The target is a carrier domain-containing protein from Actinomycetes, possibly just one domain of it: MTDVGVPGRGELARIIREAVSDVLGTDPEEIEETTDLRAEFRIDSLELMDIGARLETALRVALPVSDLTEAVTVGEAIDLVLSRLERPA

The starting binder is an antibody Fv: VH: EVQLLESGGGLVQPGGSLRLSCAASGFTFSSSFMAWVRQAPGKGLEWVSRIDFKTLWTHYADSVKGRFTISRDNSKNTLYLQMNSLRAEDTAVYYCAGERKTRVLEGGGSGYSVIEHWGQGTLVTVSS VL: DIQMTQSPSSLSASVGDRVTITCRASQSVGDRLAWYQQKPGKAPKLLIYKASTLYTGVPSRFSGSGSGTEFSLTISGLQPDDFATYYCQQDLRVPPTFGQGTKVEIK

Structure prediction before any mutation:
């Protein structure tokens, strides 16, 4: 059984950076909260689905691609995921 | 057999407009990333634009941003490039390009894109 | 933009030769590097993706290597069909830039 309590923002940021860097094949340190993945990296819907699936597994939360496309920066994505973890259903 | 057939090229004056079309067959167009790549006479390849099949996100080279618009019609298996405010430096052969994810080529989930399929190109000449 | 610089710009070689073309990226692109072949008057064709993986149907005399900022394409035992221009392309960052090309000519 995994603990499904809400991680702190710092831990969530680490989890998200690792998921993004693994999918893109880049160093996690190249991913900052101000990073605009769409503008800076050649990220697409299949990569967003893979990132979403990795986060869904790690965090036990639903993250459809349509939600992830609303975030412009990594920081916005962190806030989006955090809000999904805090919402009752 | 995969085919990408470009059309709409021709001679146009600076400041003019052209619309390129690319008719696709032999693969599932509605689940493919599509792009335009151009090549000025005697020069190398230059990426122009790309469109996602699901989010419909578009990306453009800085040299064409604000002047060119990529679009797709999945019901017609057709890719488009609307080119406005044309300049002499836009003179090139324009290739329609079909992208495949590297993990799809090897099996599995996502990966980065490569241009697996190329059309034969259509020539756009921008000249006074 | 990530600049992709190929060396040499052109080379002359004989059938049977081993030739090596290099591609240097101005910043790391990991393994997101592809090689394309283009013959005069024709569209390019994909040869190698993910730096070193041969695309289906490409002869095994072609090989790719490298990661990060330095990559190479090697043709072992050059054939008449291999006289063409070769381009590298990175696909990590927008825009996904091509190298300027390397023309391989018959000696």

The site is largely helical, with a loop running from Phe41 to Asp44. The antibody's heavy chain (HC) covers Arg38, Asp44, Ser45 and Leu46, its light chain (LC) meets Leu24, Glu30, Glu40 and Phe41, and both converge on Arg42. Antibody residues always carry HC or LC here, unmarked residues are the target's, and numbering is sequential along each chain.

All structures are computed, and each effect comes from rating a modelled interface, not from measurement. Each mutant is built on and compared with the baseline, the best design so far.

What happens with HC Trp57 to Tyr in CDR-H2 and HC Arg103 to Gln in CDR-H3? Predicted binding is about the same, and neither replacement is kept. The smaller ring still meets Arg38 but gives up Leu48 and Thr69, while the glutamine loses the salt bridge to Asp50. Those contacts may be dispensable, or offset by new ones from LC Arg32 to Val23 and Leu24.

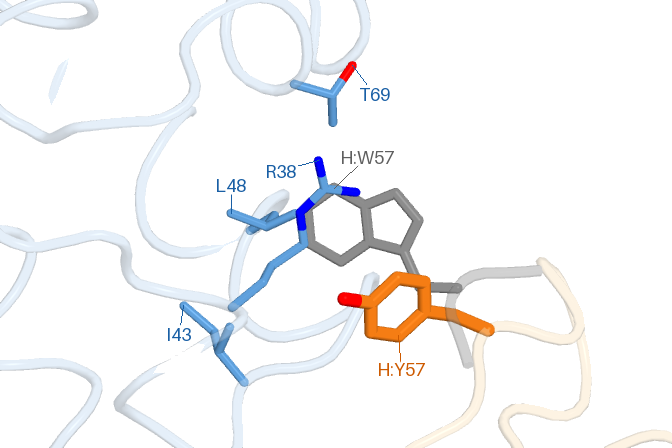
HC Trp57 to Tyr, with the old side chain gray, the new one orange, and target residues Arg38, Ile43, Leu48 and Thr69 blue. Here and below, any dashes link polar atoms that lie close in one sampled model; a bond that most other predictions lack is treated as absent in the text.

How about two neighbours in CDR-H2, HC Lys54 to Leu and HC Thr55 to Ile? Predicted binding is much stronger, and this mutant becomes the baseline. Both positions stay against Ser45, and the leucine also reaches Met49. A less polar surface plausibly suits this helix, although the pair cannot tell us which replacement matters.

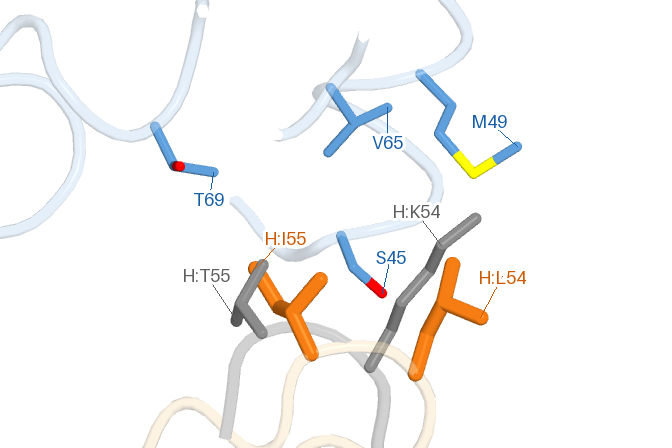
HC Lys54 to Leu and HC Thr55 to Ile, with Ser45, Met49, Val65 and Thr69.

What follows from HC Arg50 to Ile and HC Leu54 to Arg, in the same loop? Predicted affinity decreases, so the baseline stands. The isoleucine cannot keep the salt bridge to Asp44 and only grazes Arg42. The new arginine preserves the contacts with Ser45 and Met49, but brings back a charge. Either change could be the cost.

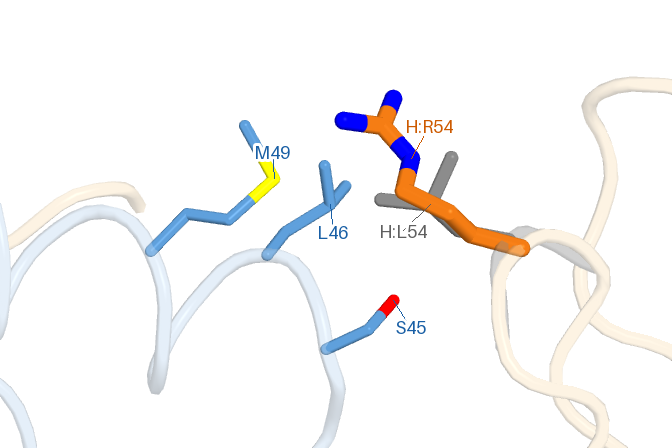
HC Leu54 to Arg, with Ser45, Leu46 and Met49.

Where does HC Gly111 to Pro in CDR-H3, with LC Arg93 to Asn in CDR-L3, take us? The pair is predicted to be very damaging and is dropped. LC Arg93 bridges to Glu30 and Glu40 and lies against Phe41; the short, neutral asparagine does none of this. The proline loses a marginal contact with Glu47 and may constrain its loop. The whole antibody also shifts, and HC Glu99 loses its salt bridge to Arg42.

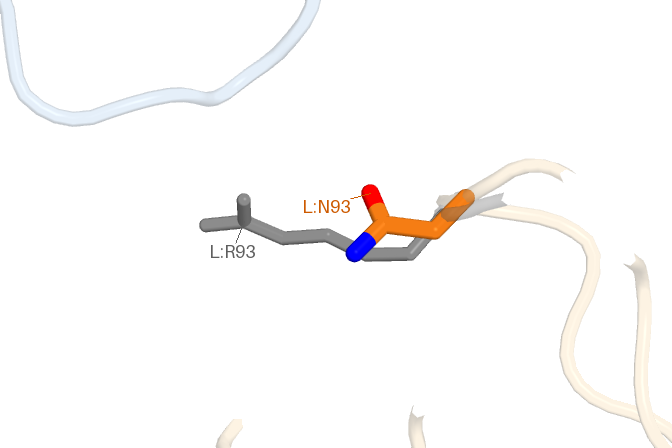
LC Arg93 to Asn, with the old binder laid onto the new pose.

What would you expect of HC Ile115 to Arg in CDR-H3 and LC Asp31 to Lys in CDR-L1? Predicted affinity increases, and both join the baseline. Neither position has a steady target contact before or after, so direct contacts do not explain the gain. Added positive charge may suit this acid-rich site, or the loops may settle differently: HC Trp57 now meets Ile43, and HC Lys101 rests against Asp44.

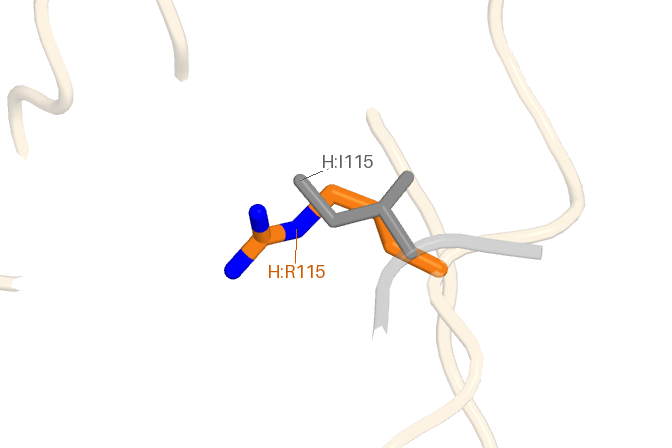
HC Ile115 to Arg, with no target residue near enough to draw.

And HC Trp57 to Ile together with LC Leu92 to Asn in CDR-L3? Predicted binding is far weaker, and we discard the mutant. In the baseline, the tryptophan spans Arg38, Ile43, Asp44, Leu48 and Thr69, while the leucine sits among Leu24, Thr26 and Phe41. The mutant cannot be placed reliably on the target, so its contacts are unknown. A polar amide would plausibly fit the leucine's greasy patch poorly.

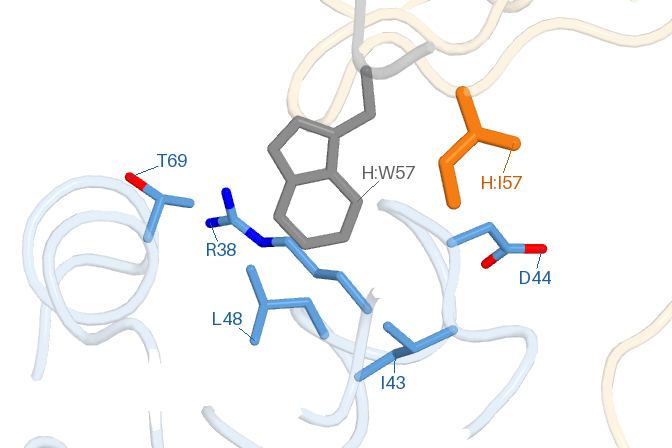
HC Trp57 to Ile, with Arg38, Ile43, Asp44, Leu48 and Thr69.

What if we take LC Leu92 to Lys, along with HC Thr58 to Val in CDR-H2? Predicted affinity decreases sharply, and neither is retained. The lysine finds a salt bridge with Glu30 but leaves Leu24 and Phe41, and the backbone hydrogen bond to Arg42 disappears. The valine loses a backbone hydrogen bond to Arg38. A new charge pair apparently cannot repay these losses.

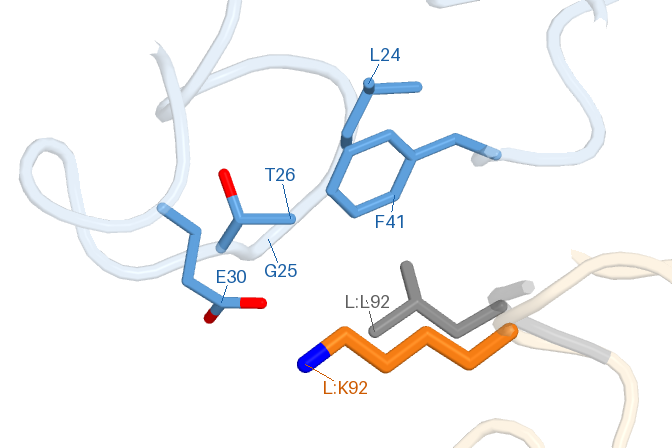
LC Leu92 to Lys, with Leu24, Thr26, Glu30 and Phe41.

How do LC Arg32 to Tyr in CDR-L1 and LC Pro96 to Ala in CDR-L3 fare? Together they are predicted to be highly damaging, so the baseline holds. Tyrosine keeps the hydrogen bonds to the backbone of Val23 and Leu24, but has no charge to pair with Glu47. Alanine loses the proline's contact with Arg42. Both losses may contribute.

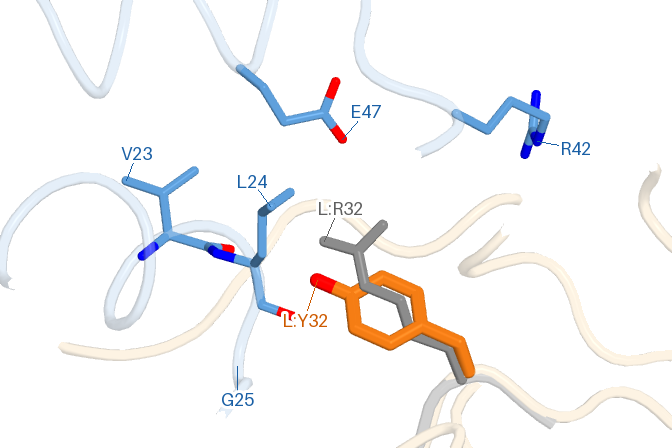
LC Arg32 to Tyr, with Val23, Leu24, Arg42 and Glu47.

Back in CDR-H2, what do HC Leu54 to Asp and HC Trp57 to Phe do? They make predicted binding weaker and are set aside. The aspartate leaves Met49 and scarcely reaches Ser45, while the phenylalanine gains Ser45 but loses Ile43, Leu48 and Thr69. Nearby hydrogen bonds to Arg38 go too. Since tyrosine is tolerated in place of this tryptophan, the short, charged aspartate is the likelier cause.

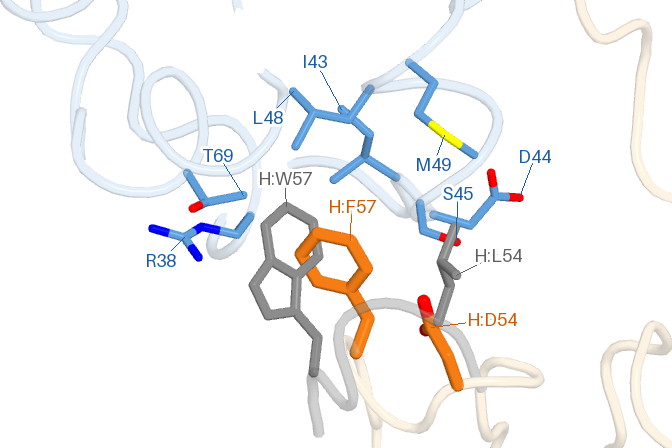
HC Leu54 to Asp and HC Trp57 to Phe, with Arg38, Ser45, Leu48, Met49 and Thr69.

What comes of HC Ser113 to Tyr in CDR-H3 with LC Pro96 to Thr? The combination is predicted to be advantageous and becomes the baseline. Threonine lies against Arg42 as proline does, whereas the tyrosine gives up the serine's hydrogen bond to it. Meanwhile, HC Glu99 gains a salt bridge to Arg42, and LC Arg32 a hydrogen bond to its backbone. The benefit may therefore be indirect, through rearrangement around this arginine.

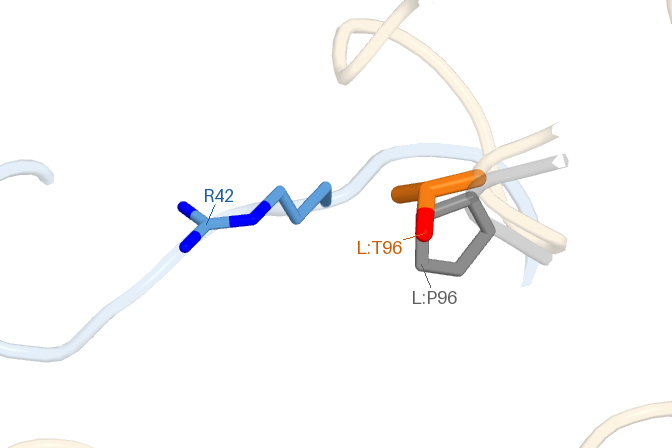
LC Pro96 to Thr, beside Arg42.

Now take LC Gly30 to Asp in CDR-L1 and LC Val94 to Phe in CDR-L3: which way does it go? Predicted binding is much weaker, and both are dropped. The phenylalanine still meets Arg42 but loses the valine's contact with Phe41 and its backbone hydrogen bond to Glu40, perhaps because the ring is too bulky. The aspartate loses a faint contact with Gly25 and adds negative charge near an acidic stretch. LC Arg93 also parts from Glu30.

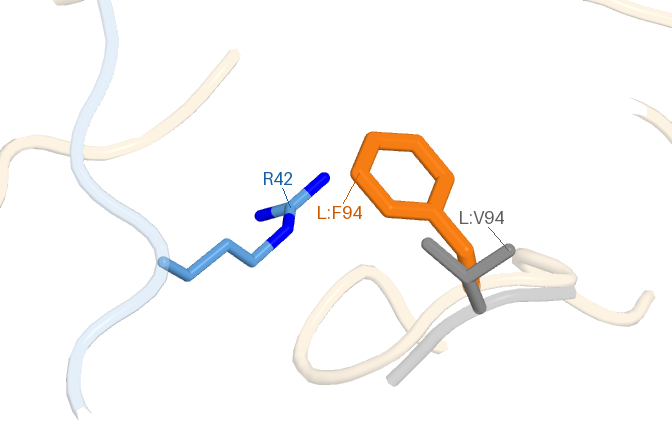
LC Val94 to Phe beside Arg42, with the old binder laid onto the new pose.

What about returning HC Ile55 to Thr while changing LC Lys31 to Ser? This is predicted to be tolerated, with no clear gain, so the baseline stays. Threonine keeps Ser45 but loses Thr69, and serine loses a glancing contact with Gly25. This hints that the earlier gains owe more to HC Leu54 and HC Arg115, though neither is tested alone.

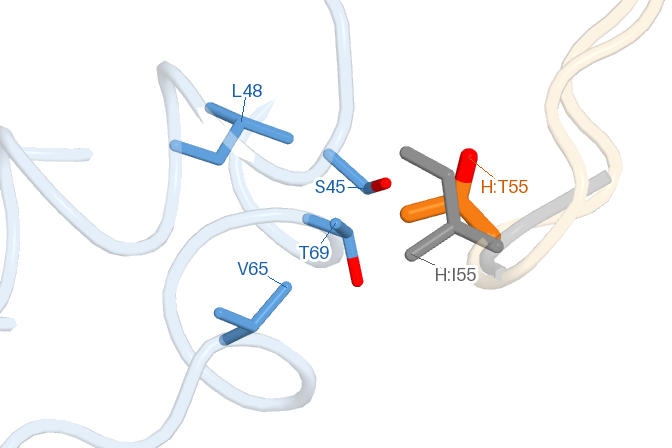
HC Ile55 to Thr, with Ser45, Leu48, Val65 and Thr69.

How does the design respond to HC Ser110 to Thr in CDR-H3 and LC Arg32 to Asn? Its predicted affinity decreases, and the mutant is not kept. The threonine gains hydrogen bonds to the backbone of Asp22 and Gly25. The asparagine, however, loses the salt bridge to Glu47 and the hydrogen bonds to the backbone of Leu24 and Arg42. As with tyrosine here, the missing positive charge may matter.

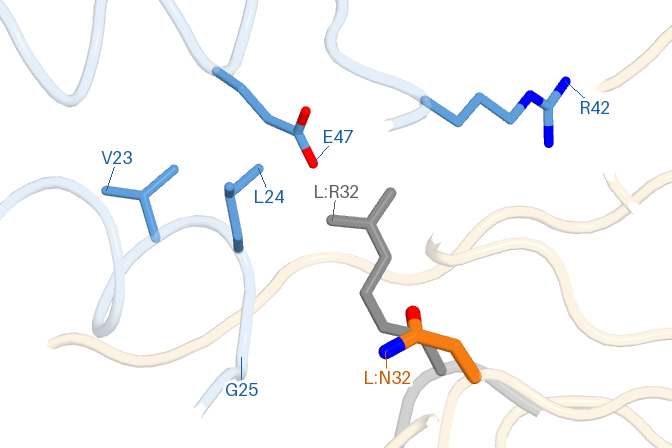
LC Arg32 to Asn, with Leu24, Gly25, Arg42 and Glu47.

What is your guess for HC Trp57 to Ala with LC Gly30 to Tyr? Predicted affinity is essentially unchanged, and so is the baseline. Alanine gives up Arg38, Ile43, Leu48 and Thr69. Where glycine only brushes Gly25, the tyrosine lies along Gly25, Thr26 and Asp27 and hydrogen-bonds to Glu30. One ring may compensate for the other, or the tryptophan may matter less than its footprint suggests.

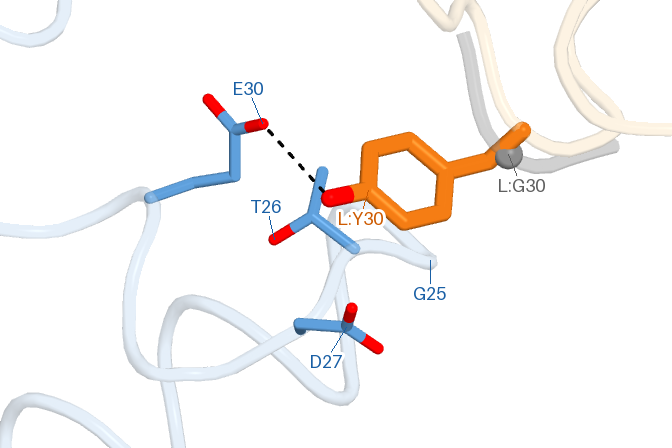
LC Gly30 to Tyr, with Gly25, Thr26, Asp27 and Glu30.

Within CDR-H3, what is the effect of HC Glu99 to Gly and HC Gly108 to Met? Predicted binding is weaker, and we keep the baseline. Removing the glutamate removes its salt bridge to Arg42, and a new one from LC Asp91 apparently does not make up for it. The methionine, like the glycine it replaces, has no steady target contact, but either replacement could alter the loop's flexibility.

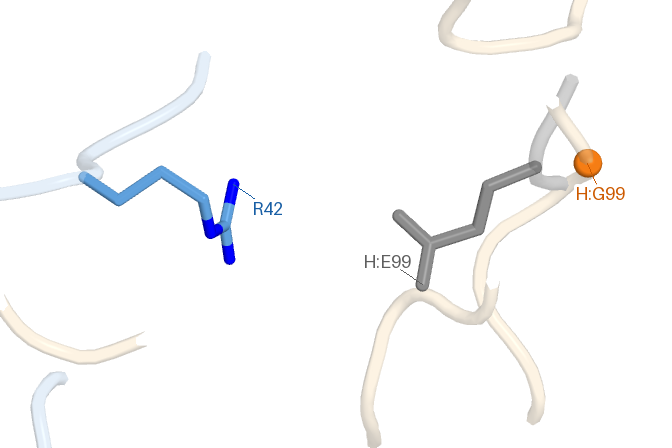
HC Glu99 to Gly, beside Arg42.

What if HC Ile55 to Thr comes with LC Asp91 to Glu in CDR-L3? That pairing is predicted to be damaging and is left behind. The threonine again loses Thr69, while the glutamate turns a simple contact with Arg42 into a salt bridge. Because the threonine is tolerated in another pairing, suspicion falls on the longer acid, although its contacts do not explain the loss.

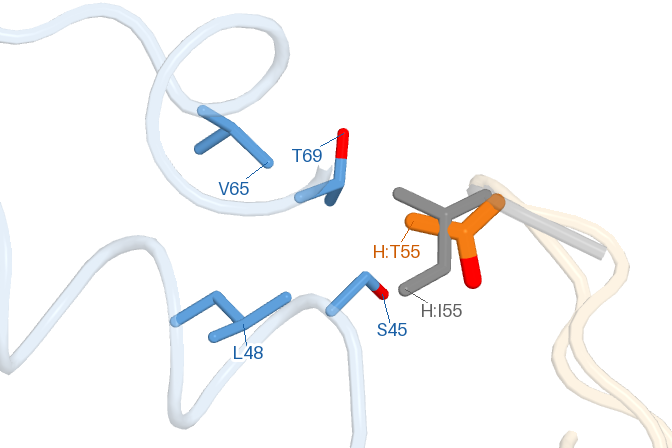
HC Ile55 to Thr, shown among Ser45, Leu48, Val65 and Thr69.

And how do HC Arg50 to Leu and HC Leu54 to Met turn out? Predicted affinity decreases, so neither is adopted. The new leucine stays against Arg42 and removes a close pairing of like charges, and the methionine reaches Met49 as well as Ser45. These contacts look helpful and leave the result unexplained. One clue is that both mutants lacking HC Arg50 bring HC Asp52 close to Asp44, so the arginine may help balance neighbouring acids.

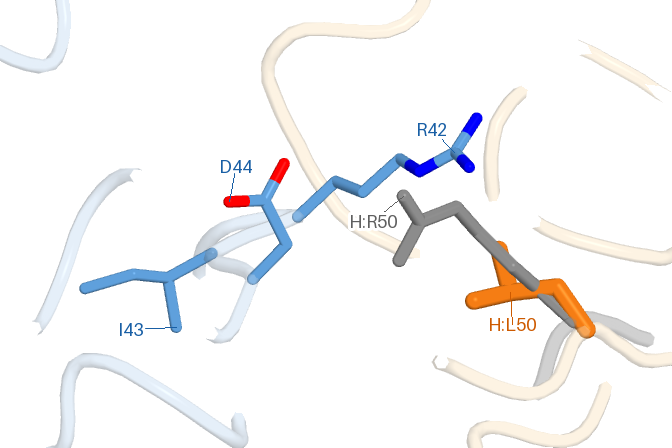
HC Arg50 to Leu, with Arg42, Ile43 and Asp44.

The best design overall is the baseline we now hold: VH: EVQLLESGGGLVQPGGSLRLSCAASGFTFSSSFMAWVRQAPGKGLEWVSRIDFLILWTHYADSVKGRFTISRDNSKNTLYLQMNSLRAEDTAVYYCAGERKTRVLEGGGSGYYVREHWGQGTLVTVSS VL: DIQMTQSPSSLSASVGDRVTITCRASQSVGKRLAWYQQKPGKAPKLLIYKASTLYTGVPSRFSGSGSGTEFSLTISGLQPDDFATYYCQQDLRVPTTFGQGTKVEIK

It carries HC Lys54 to Leu, HC Thr55 to Ile, HC Ser113 to Tyr, HC Ile115 to Arg, LC Asp31 to Lys and LC Pro96 to Thr. Its predicted binding is much stronger than the starting antibody's, and its interface is modelled with confidence.

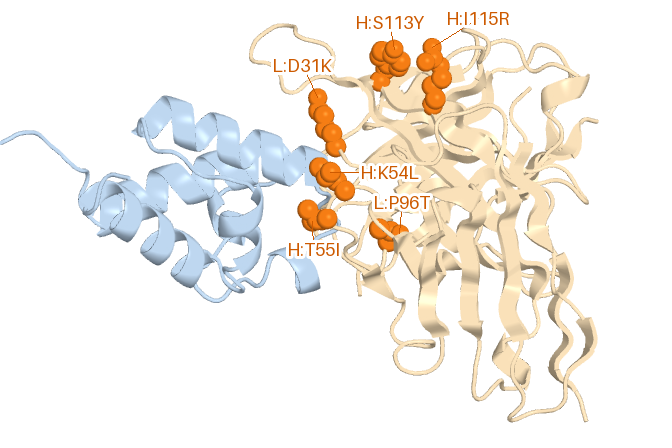
The final complex, with the target pale blue, the binder pale orange and side chains that differ from the start as orange spheres.

So what does this target want? Allowing for replacements tested only in pairs, the predictions favor aliphatic side chains at LC Leu92 and LC Val94, against Phe41, with their backbones bonded to Arg42 and Glu40. They favor long, positive side chains alongside: LC Arg93 for Glu30 and Glu40, and LC Arg32 for Glu47. Around Arg42, they prefer HC Glu99, HC Arg50, the short acid LC Asp91, and LC Thr96 paired with HC Tyr113. Near Ser45 they favor the nonpolar HC Leu54. HC Phe33 and HC Phe53 on Leu46, HC Asp52 on Ser45, and HC Lys101 between Asp44 and Glu47 also support the modelled interface, but go untested.

The predictions argue against polar residues in place of LC Leu92, a bulky ring in place of LC Val94, a charge in place of HC Leu54, and neutral substitutes for HC Arg50, LC Arg32 or LC Arg93. They leave more freedom at HC Ile55 and, depending on the accompanying replacement, at HC Trp57.